# A nanobody against a DUF1934 domain-containing protein

Target, a DUF1934 domain-containing protein from Eubacteriales: MDERVFVSIKGLHFASGVQDSDSDGSEDEEVIETVNTGRYKRSGENEYIKYSDMIDGEDKPCSNLIKITTDGTVEITKKGYVTTHFSFVPGERTTTYYETPYGGIYLGINSKNIVIERSDERIYAGIEYTLELNHEIISESSVEIEISSKKNFKLEN

Starting nanobody: QVQLVQSGGGLVQAGGSLRLSCAASVRNLAIYYMGWYRQAPGKQRELVADINLLGRTKYADSGKGRFTISRDNAKNTVYLQMNRLKPEDTAVYYCHARGIGLFDLGAWGQGTQVTVSS

The two are predicted to dock like this:
Amino acid sequence: MDERVFVSIKGLHFASGVQDSDSDGSEDEEVIETVNTGRYKRSGENEYIKYSDMIDGEDKPCSNLIKITTDGTVEITKKGYVTTHFSFVPGERTTTYYETPYGGIYLGINSKNIVIERSDERIYAGIEYTLELNHEIISESSVEIEISSKKNFKLEN
Amino acid sequence: QVQLVQSGGGLVQAGGSLRLSCAASVRNLAIYYMGWYRQAPGKQRELVADINLLGRTKYADSGKGRFTISRDNAKNTVYLQMNRLKPEDTAVYYCHARGIGLFDLGAWGQGTQVTVSS
């Protein structure tokens, strides 16, 4: 894996009680796909990916750190107008703090499924999870993270 | 993605009231933080009111006791009720939405002018 990478993230959120996978337009409103450039680093048994992105409607970029461990834990820290620290642990419930300038909330996260696949030039992490607020499930969510080596290859005419 | 369409606003005499509305083009507003901001000419944009997923509210000192933020998740709409308006409340008002979790989509409404005459 090169130090310079593309970071592709695709996210999907459903509110609690929404179970219709046949809904066409509604699913598209809650699906997010971004591609950014970033930097990859392996340190000991951990892999770190740093990238910045620009959220639609925001004036300033957000910084992001993805940490992947050998036991399959994925941690994501996003710092911007809102600071969030997500921890996905296989088969476990974790507590995540979602902070705004005017207060924060604690969310419960149940990681239903974490799949990490690696090849020479690619890391894939697929995470299925639920969000809980006050012990109630408020969202069923998935995220797909793909990190790929940035290529310097050019096609000649 | 998230589109926010504002309505309400306009010209009002001091002591009057206005209700701003912000309709969100989302499937489920319940997973969004919502807020109202304002910007007077030559000044920085400032928070007026914020409402979280639990319906808990926070207010800037400038509007505390006079302004009320509320949300109607069934209509995907957030409101700002402004009472006892003062000339100092004159500004462009913006609603702001932010989704929870990893994919914070942050979006701003188009802005609504509020003008309070003395």

The site lies across the target's strands and neighboring loops. The binder's CDR3 loop reaches a hydrophobic strand surface that includes Ile76, Phe86 and Phe88, CDR2 meets the target's Ile105 and Leu133, and framework residues touch the target's Tyr81 and Tyr102. Numbering is sequential along each chain, rather than by an antibody scheme.

All structures and binding outcomes here are computer predictions, not measurements. Each mutant is compared with the baseline, the best design up to that point.

## CDR2 and the Ile105–Leu133 patch

Problem: What happens on changing CDR2 leucine 53 to glycine?

Solution: Predicted binding is reduced. Leucine rests against the target's Ile105 and Leu133, whereas the mutant cannot be placed reliably. Removing the side chain probably strips away hydrophobic contact and may loosen the loop.

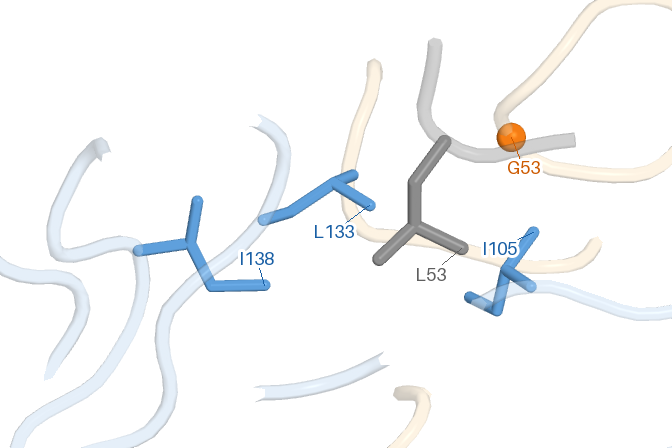
Leucine 53 to glycine near the target's Ile105 and Leu133, with the old side chain gray, the new one orange and target residues blue. The close-ups each come from a single predicted structure, whose polar contacts are dashed; the text follows the consensus of the predictions, so the two can differ.

Problem: What about leucine 53 to methionine?

Solution: Predicted binding is essentially unchanged, so the baseline stays. Methionine keeps the target's Ile105 and trades Leu133 for Tyr98, suggesting that another sizeable nonpolar side chain can serve here.

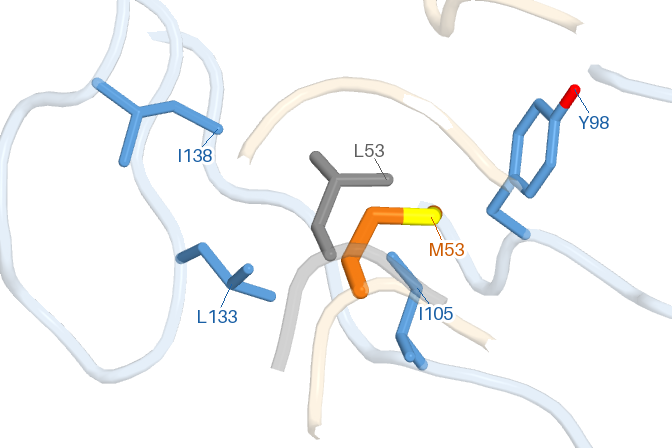
Leucine 53 to methionine near the target's Tyr98, Ile105 and Leu133.

Problem: Next door, what follows from leucine 54 to arginine?

Solution: The substitution is computed to be unfavorable. Leucine lies against the target's Leu133, and arginine yields no dependable pose. Its length or positive charge may suit this spot poorly.

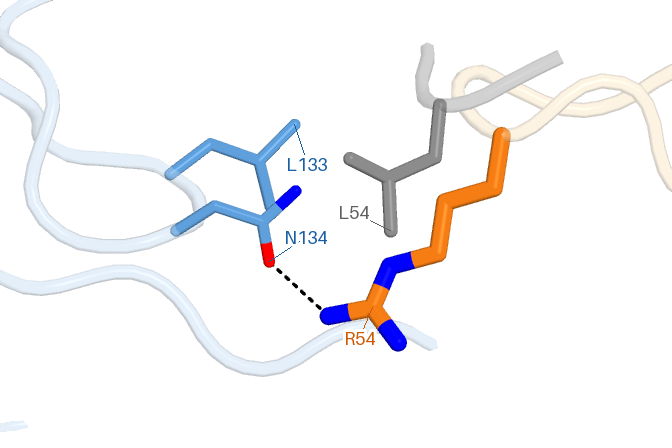
Leucine 54 to arginine near the target's Leu133 and Asn134.

## CDR1 and its neighbors

Problem: How does CDR1 tyrosine 33 to methionine fare?

Solution: Predicted binding is improved, and this mutant becomes the baseline. Tyrosine contacts the target's Tyr98 and Ile105, while methionine contacts Tyr98 and Thr100. The pose shifts, bringing the binder's Val26 against the target's Glu30 and letting the binder's Asn28 hydrogen-bond to the backbone of the target's Phe14. A slimmer, flexible side chain may allow this reseating.

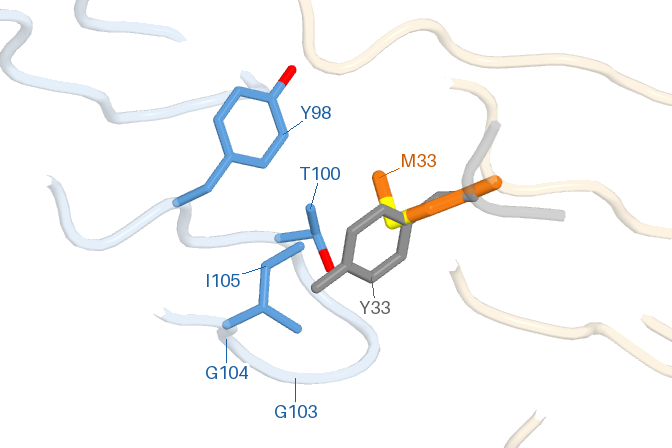
Tyrosine 33 to methionine near the target's Tyr98, Thr100 and Ile105.

Problem: Also in CDR1, what does arginine 27 to tryptophan do?

Solution: Predicted binding is weaker. Arginine lies on the target's Phe14, and its backbone hydrogen-bonds to the target's Glu30. The mutant has no trustworthy pose, perhaps because a rigid, uncharged ring fits this acidic stretch less well.

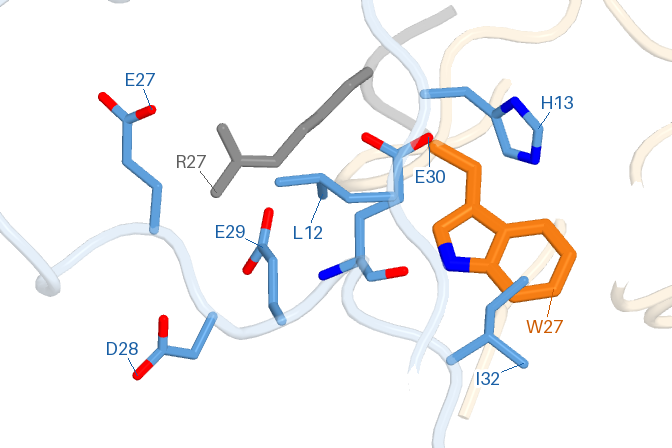
Arginine 27 to tryptophan, laid onto the earlier pose, near the target's Asp28, Glu29 and Glu30.

## The flanks of the interface

Problem: What is the effect of CDR3 glycine 106 to leucine?

Solution: It is predicted to be tolerated, without displacing the baseline. Glycine only grazes the target's Ile55 and Asp56, and leucine settles against both. There seems to be room here, but little reward for filling it.

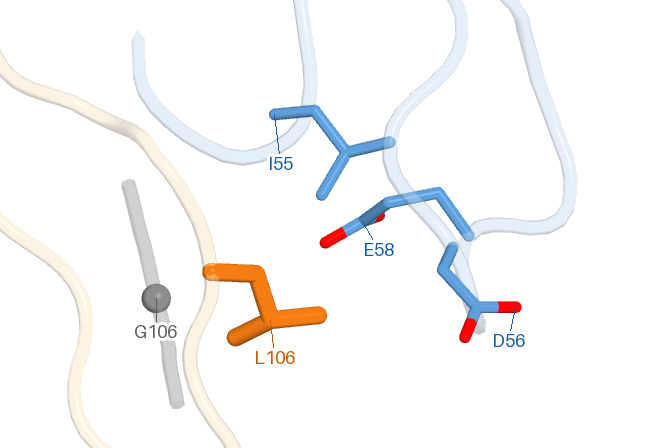
Glycine 106 to leucine near the target's Ile55 and Asp56.

Problem: With Met33 now in the binder, how does CDR2 leucine 54 to arginine fare?

Solution: Predicted binding is much weaker. Leucine still contacts the target's Leu133, and arginine again leaves the pose uncertain, so the difficulty is not peculiar to the starting design.

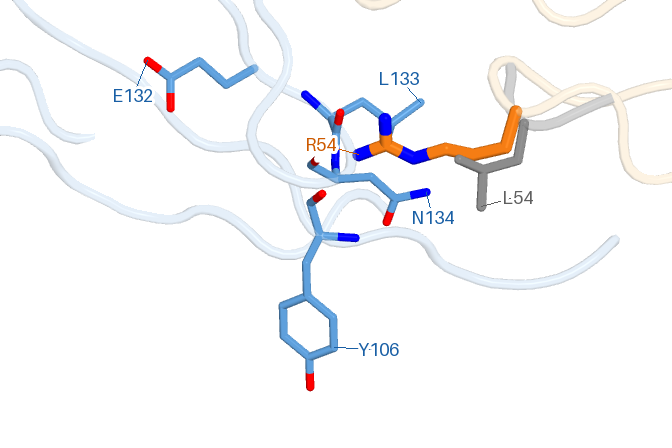
Leucine 54 to arginine, laid onto the earlier pose, near the target's Glu132, Leu133 and Asn134.

Problem: What comes of CDR3 arginine 98 to leucine?

Solution: Predicted binding is greatly improved, giving a new baseline. Arginine forms a salt bridge with the target's Glu58 and contacts Tyr81 and Val82. Leucine gives up the bridge, keeps the other two and adds the target's Thr100 and Tyr102. The binder's Met33 and Tyr37 also gather around Tyr102, while its Leu47 loses that contact. A compact nonpolar cluster appears to be worth more here than the charge pair.

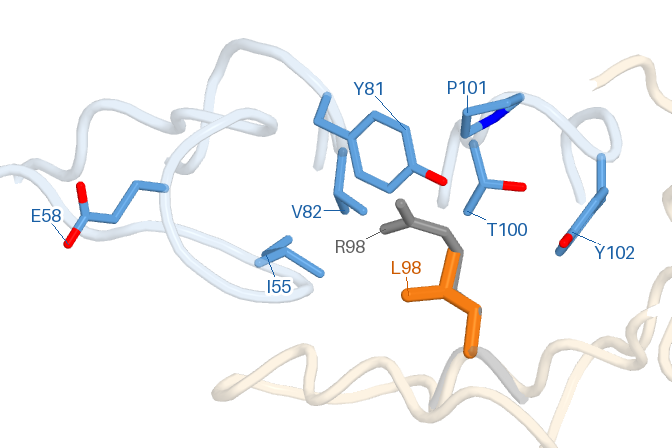
Arginine 98 to leucine near the target's Glu58, Tyr81, Val82, Thr100 and Tyr102.

Problem: What happens with CDR1 tyrosine 32 to phenylalanine?

Solution: Predicted binding barely moves, and tyrosine stays. Its hydroxyl hydrogen-bonds to the target's Glu30, which phenylalanine merely brushes. That bond may be worth little, or be offset by small gains elsewhere.

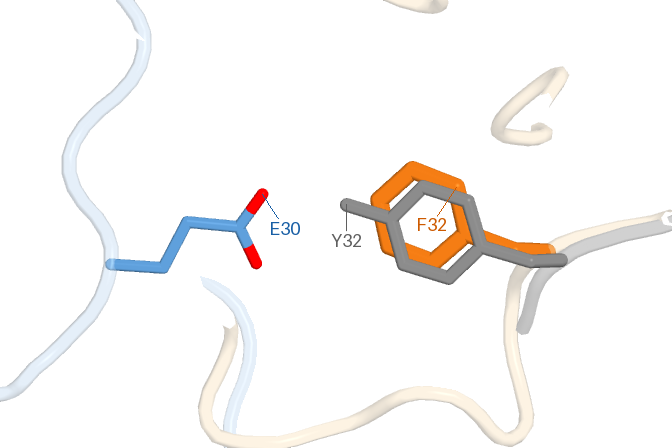
Tyrosine 32 to phenylalanine beside the target's Glu30.

Problem: At the base of CDR3, what does histidine 96 to leucine do?

Solution: It is predicted to be severely damaging. Histidine both touches and hydrogen-bonds to the target's Tyr102, whereas leucine scarcely reaches Tyr102 or Ile55. Hydrogen bonds from the binder's Tyr37 to Tyr102 and from its Ala107 backbone to the target's Asp56 also vanish. The polar ring probably organizes this network in a way leucine cannot.

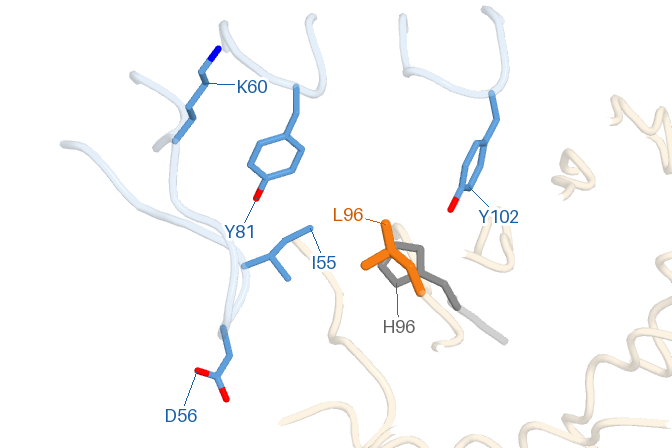
Histidine 96 to leucine near the target's Ile55, Asp56 and Tyr102.

Problem: How does CDR3 aspartate 104 to proline turn out?

Solution: The substitution is computed to be favorable and joins the baseline. Aspartate hydrogen-bonds to the target's Tyr98, while proline sits against the target's Ile55. The binder's His96 gains a hydrogen bond to the target's Glu58, though a few contacts elsewhere are lost. Proline may steady the loop, and it removes a negative charge facing an acidic target.

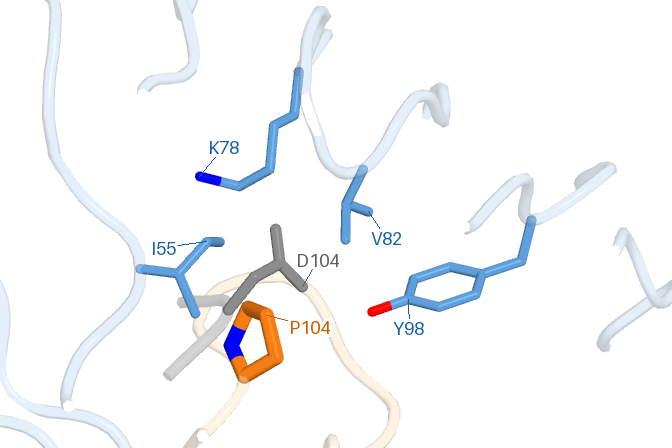
Aspartate 104 to proline near the target's Ile55 and Tyr98.

## The strand surface and its rim

Problem: What follows from CDR3 isoleucine 100 to phenylalanine?

Solution: Predicted binding is reduced. Isoleucine nestles among the target's Tyr98, Ile105 and Leu107. Phenylalanine loses Ile105 but reaches Leu131 and Ile138, and the backbone bond from the binder's Arg27 to the target's Glu30 disappears. The ring may be the wrong shape, despite touching more of the target.

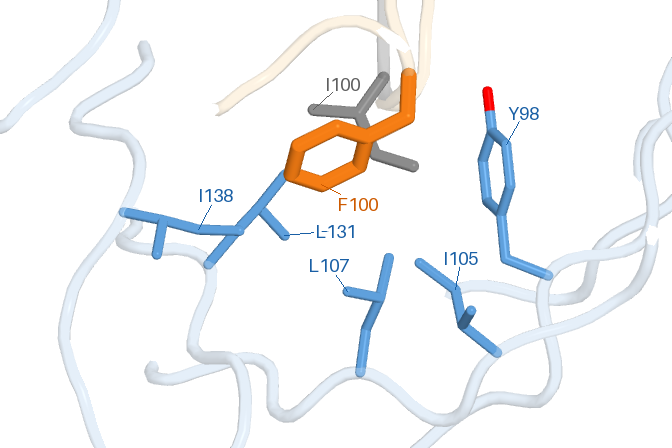
Isoleucine 100 to phenylalanine near the target's Tyr98, Ile105, Leu107, Leu131 and Ile138.

Problem: And CDR3 leucine 102 to aspartate?

Solution: This is computed to be unfavorable. Leucine contacts the target's Ile76, Phe86 and Phe88, with a backbone hydrogen bond to Lys78. Aspartate retains only Phe86 and hydrogen-bonds to the target's Tyr129. The new bonds probably cannot repay the cost of placing a charge in a hydrophobic pocket.

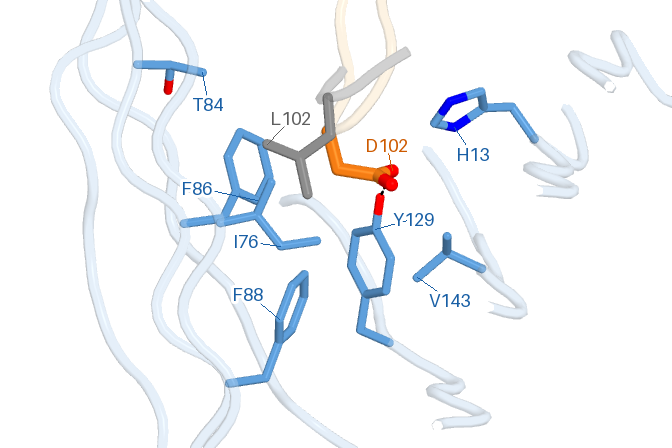
Leucine 102 to aspartate near the target's Ile76, Phe86, Phe88 and Tyr129.

Problem: What does CDR2 aspartate 50 to glutamine change?

Solution: Predicted binding holds level, and aspartate stays. Both residues touch the target's Tyr102. Glutamine adds a hydrogen bond to its backbone, but the binder's Lys58 loses one there, which looks like an even exchange.

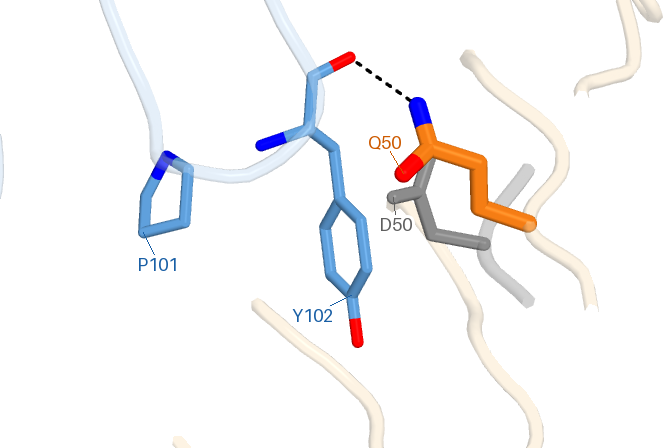
Aspartate 50 to glutamine near the target's Pro101 and Tyr102.

Problem: What results from CDR3 glycine 101 to proline?

Solution: It is predicted to be tolerated, leaving the baseline in place. Glycine's backbone hydrogen-bonds to the target's Tyr98. Proline bonds instead to His13 and contacts the target's Thr84, Phe86, Tyr98 and Leu107. The binder's Ile100 loses those last two, so the gains may simply cancel.

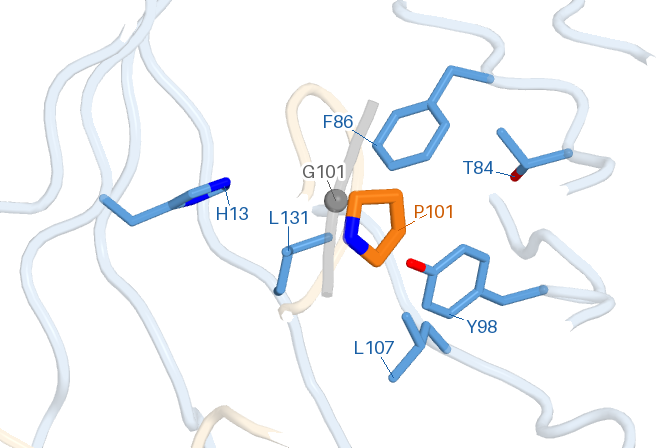
Glycine 101 to proline near the target's His13, Thr84, Phe86, Tyr98 and Leu107.

Problem: How does CDR2 leucine 54 to isoleucine compare?

Solution: Predicted binding is about the same, and leucine stays. Both isomers rest on the target's Leu133, so the position of the branch seems unimportant.

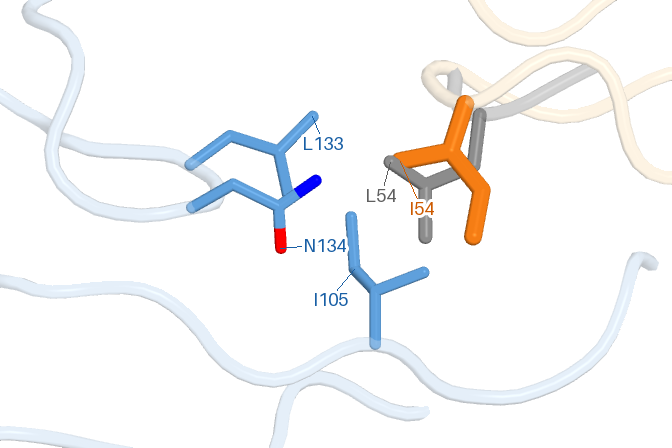
Leucine 54 to isoleucine near the target's Leu133.

Problem: What about leucine 54 to aspartate?

Solution: This is computed to be neutral and is not carried forward. Aspartate touches the target's Ile105 instead of Leu133, and the binder's Asn52 and Arg56 gain hydrogen bonds to the backbone of the target's Gly104. Position 54 apparently need not be hydrophobic, so arginine's trouble more likely lies in its size or the sign of its charge.

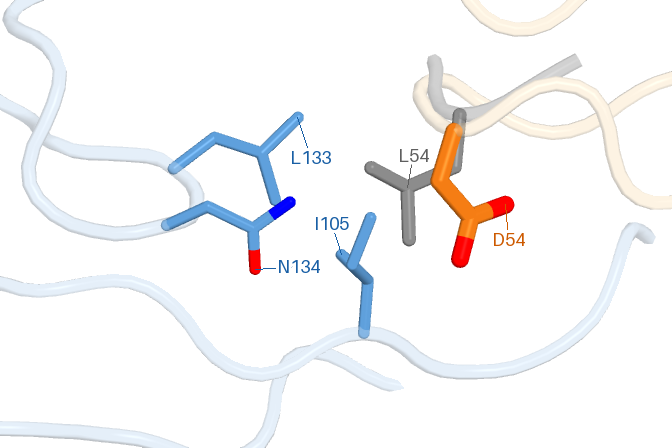
Leucine 54 to aspartate near the target's Ile105 and Leu133.

Problem: What happens with CDR3 isoleucine 100 to proline?

Solution: Predicted binding is weaker. Proline loses the target's Ile105 and Leu107 and only skims Tyr98, while the binder's Arg27 and Leu102 lose backbone hydrogen bonds. Together with the phenylalanine result, this suggests a position that is particular about size and shape.

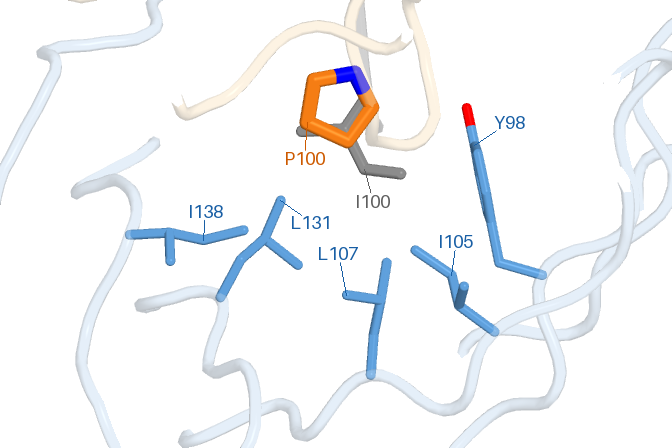
Isoleucine 100 to proline near the target's Tyr98, Ile105 and Leu107.

## What the target wants

The best design combines tyrosine 33 to methionine, arginine 98 to leucine and aspartate 104 to proline. Its predicted binding is far stronger than the starting nanobody's, and its interface is modelled with confidence.

Final nanobody: QVQLVQSGGGLVQAGGSLRLSCAASVRNLAIYMMGWYRQAPGKQRELVADINLLGRTKYADSGKGRFTISRDNAKNTVYLQMNRLKPEDTAVYYCHALGIGLFPLGAWGQGTQVTVSS

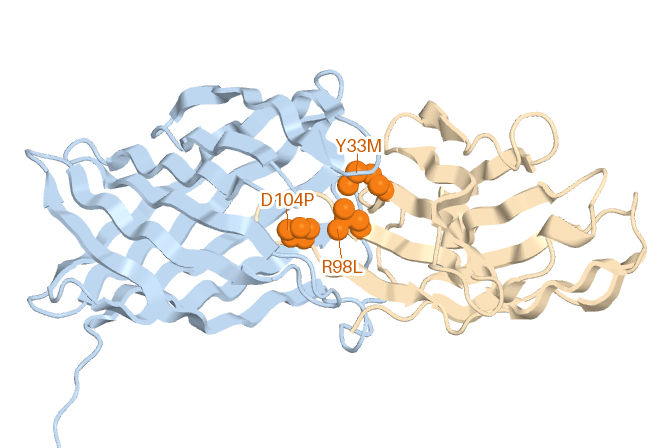
The final complex, with the target pale blue, the binder pale orange and side chains that differ from the start as orange spheres.

The predictions favor a hydrophobic CDR3 tip on the target's strands, with isoleucine at binder position 100 and leucine at 102. The binder's Phe103 also sits there, against the target's Ile9, Ile32 and Val143, though it is never varied. Around the target's Tyr102, they favor nonpolar Met33 and Leu98 alongside hydrogen-bonding His96. The binder is also predicted to do better with proline at 104, arginine at 27 and leucine or methionine at 53.

Binder positions 32, 50, 101 and 106 accept the substitutions tried without predicted gain, and 54 accepts isoleucine or aspartate. The predictions argue against tryptophan at 27, glycine at 53, arginine at 54, leucine at 96, phenylalanine or proline at 100, and aspartate at 102.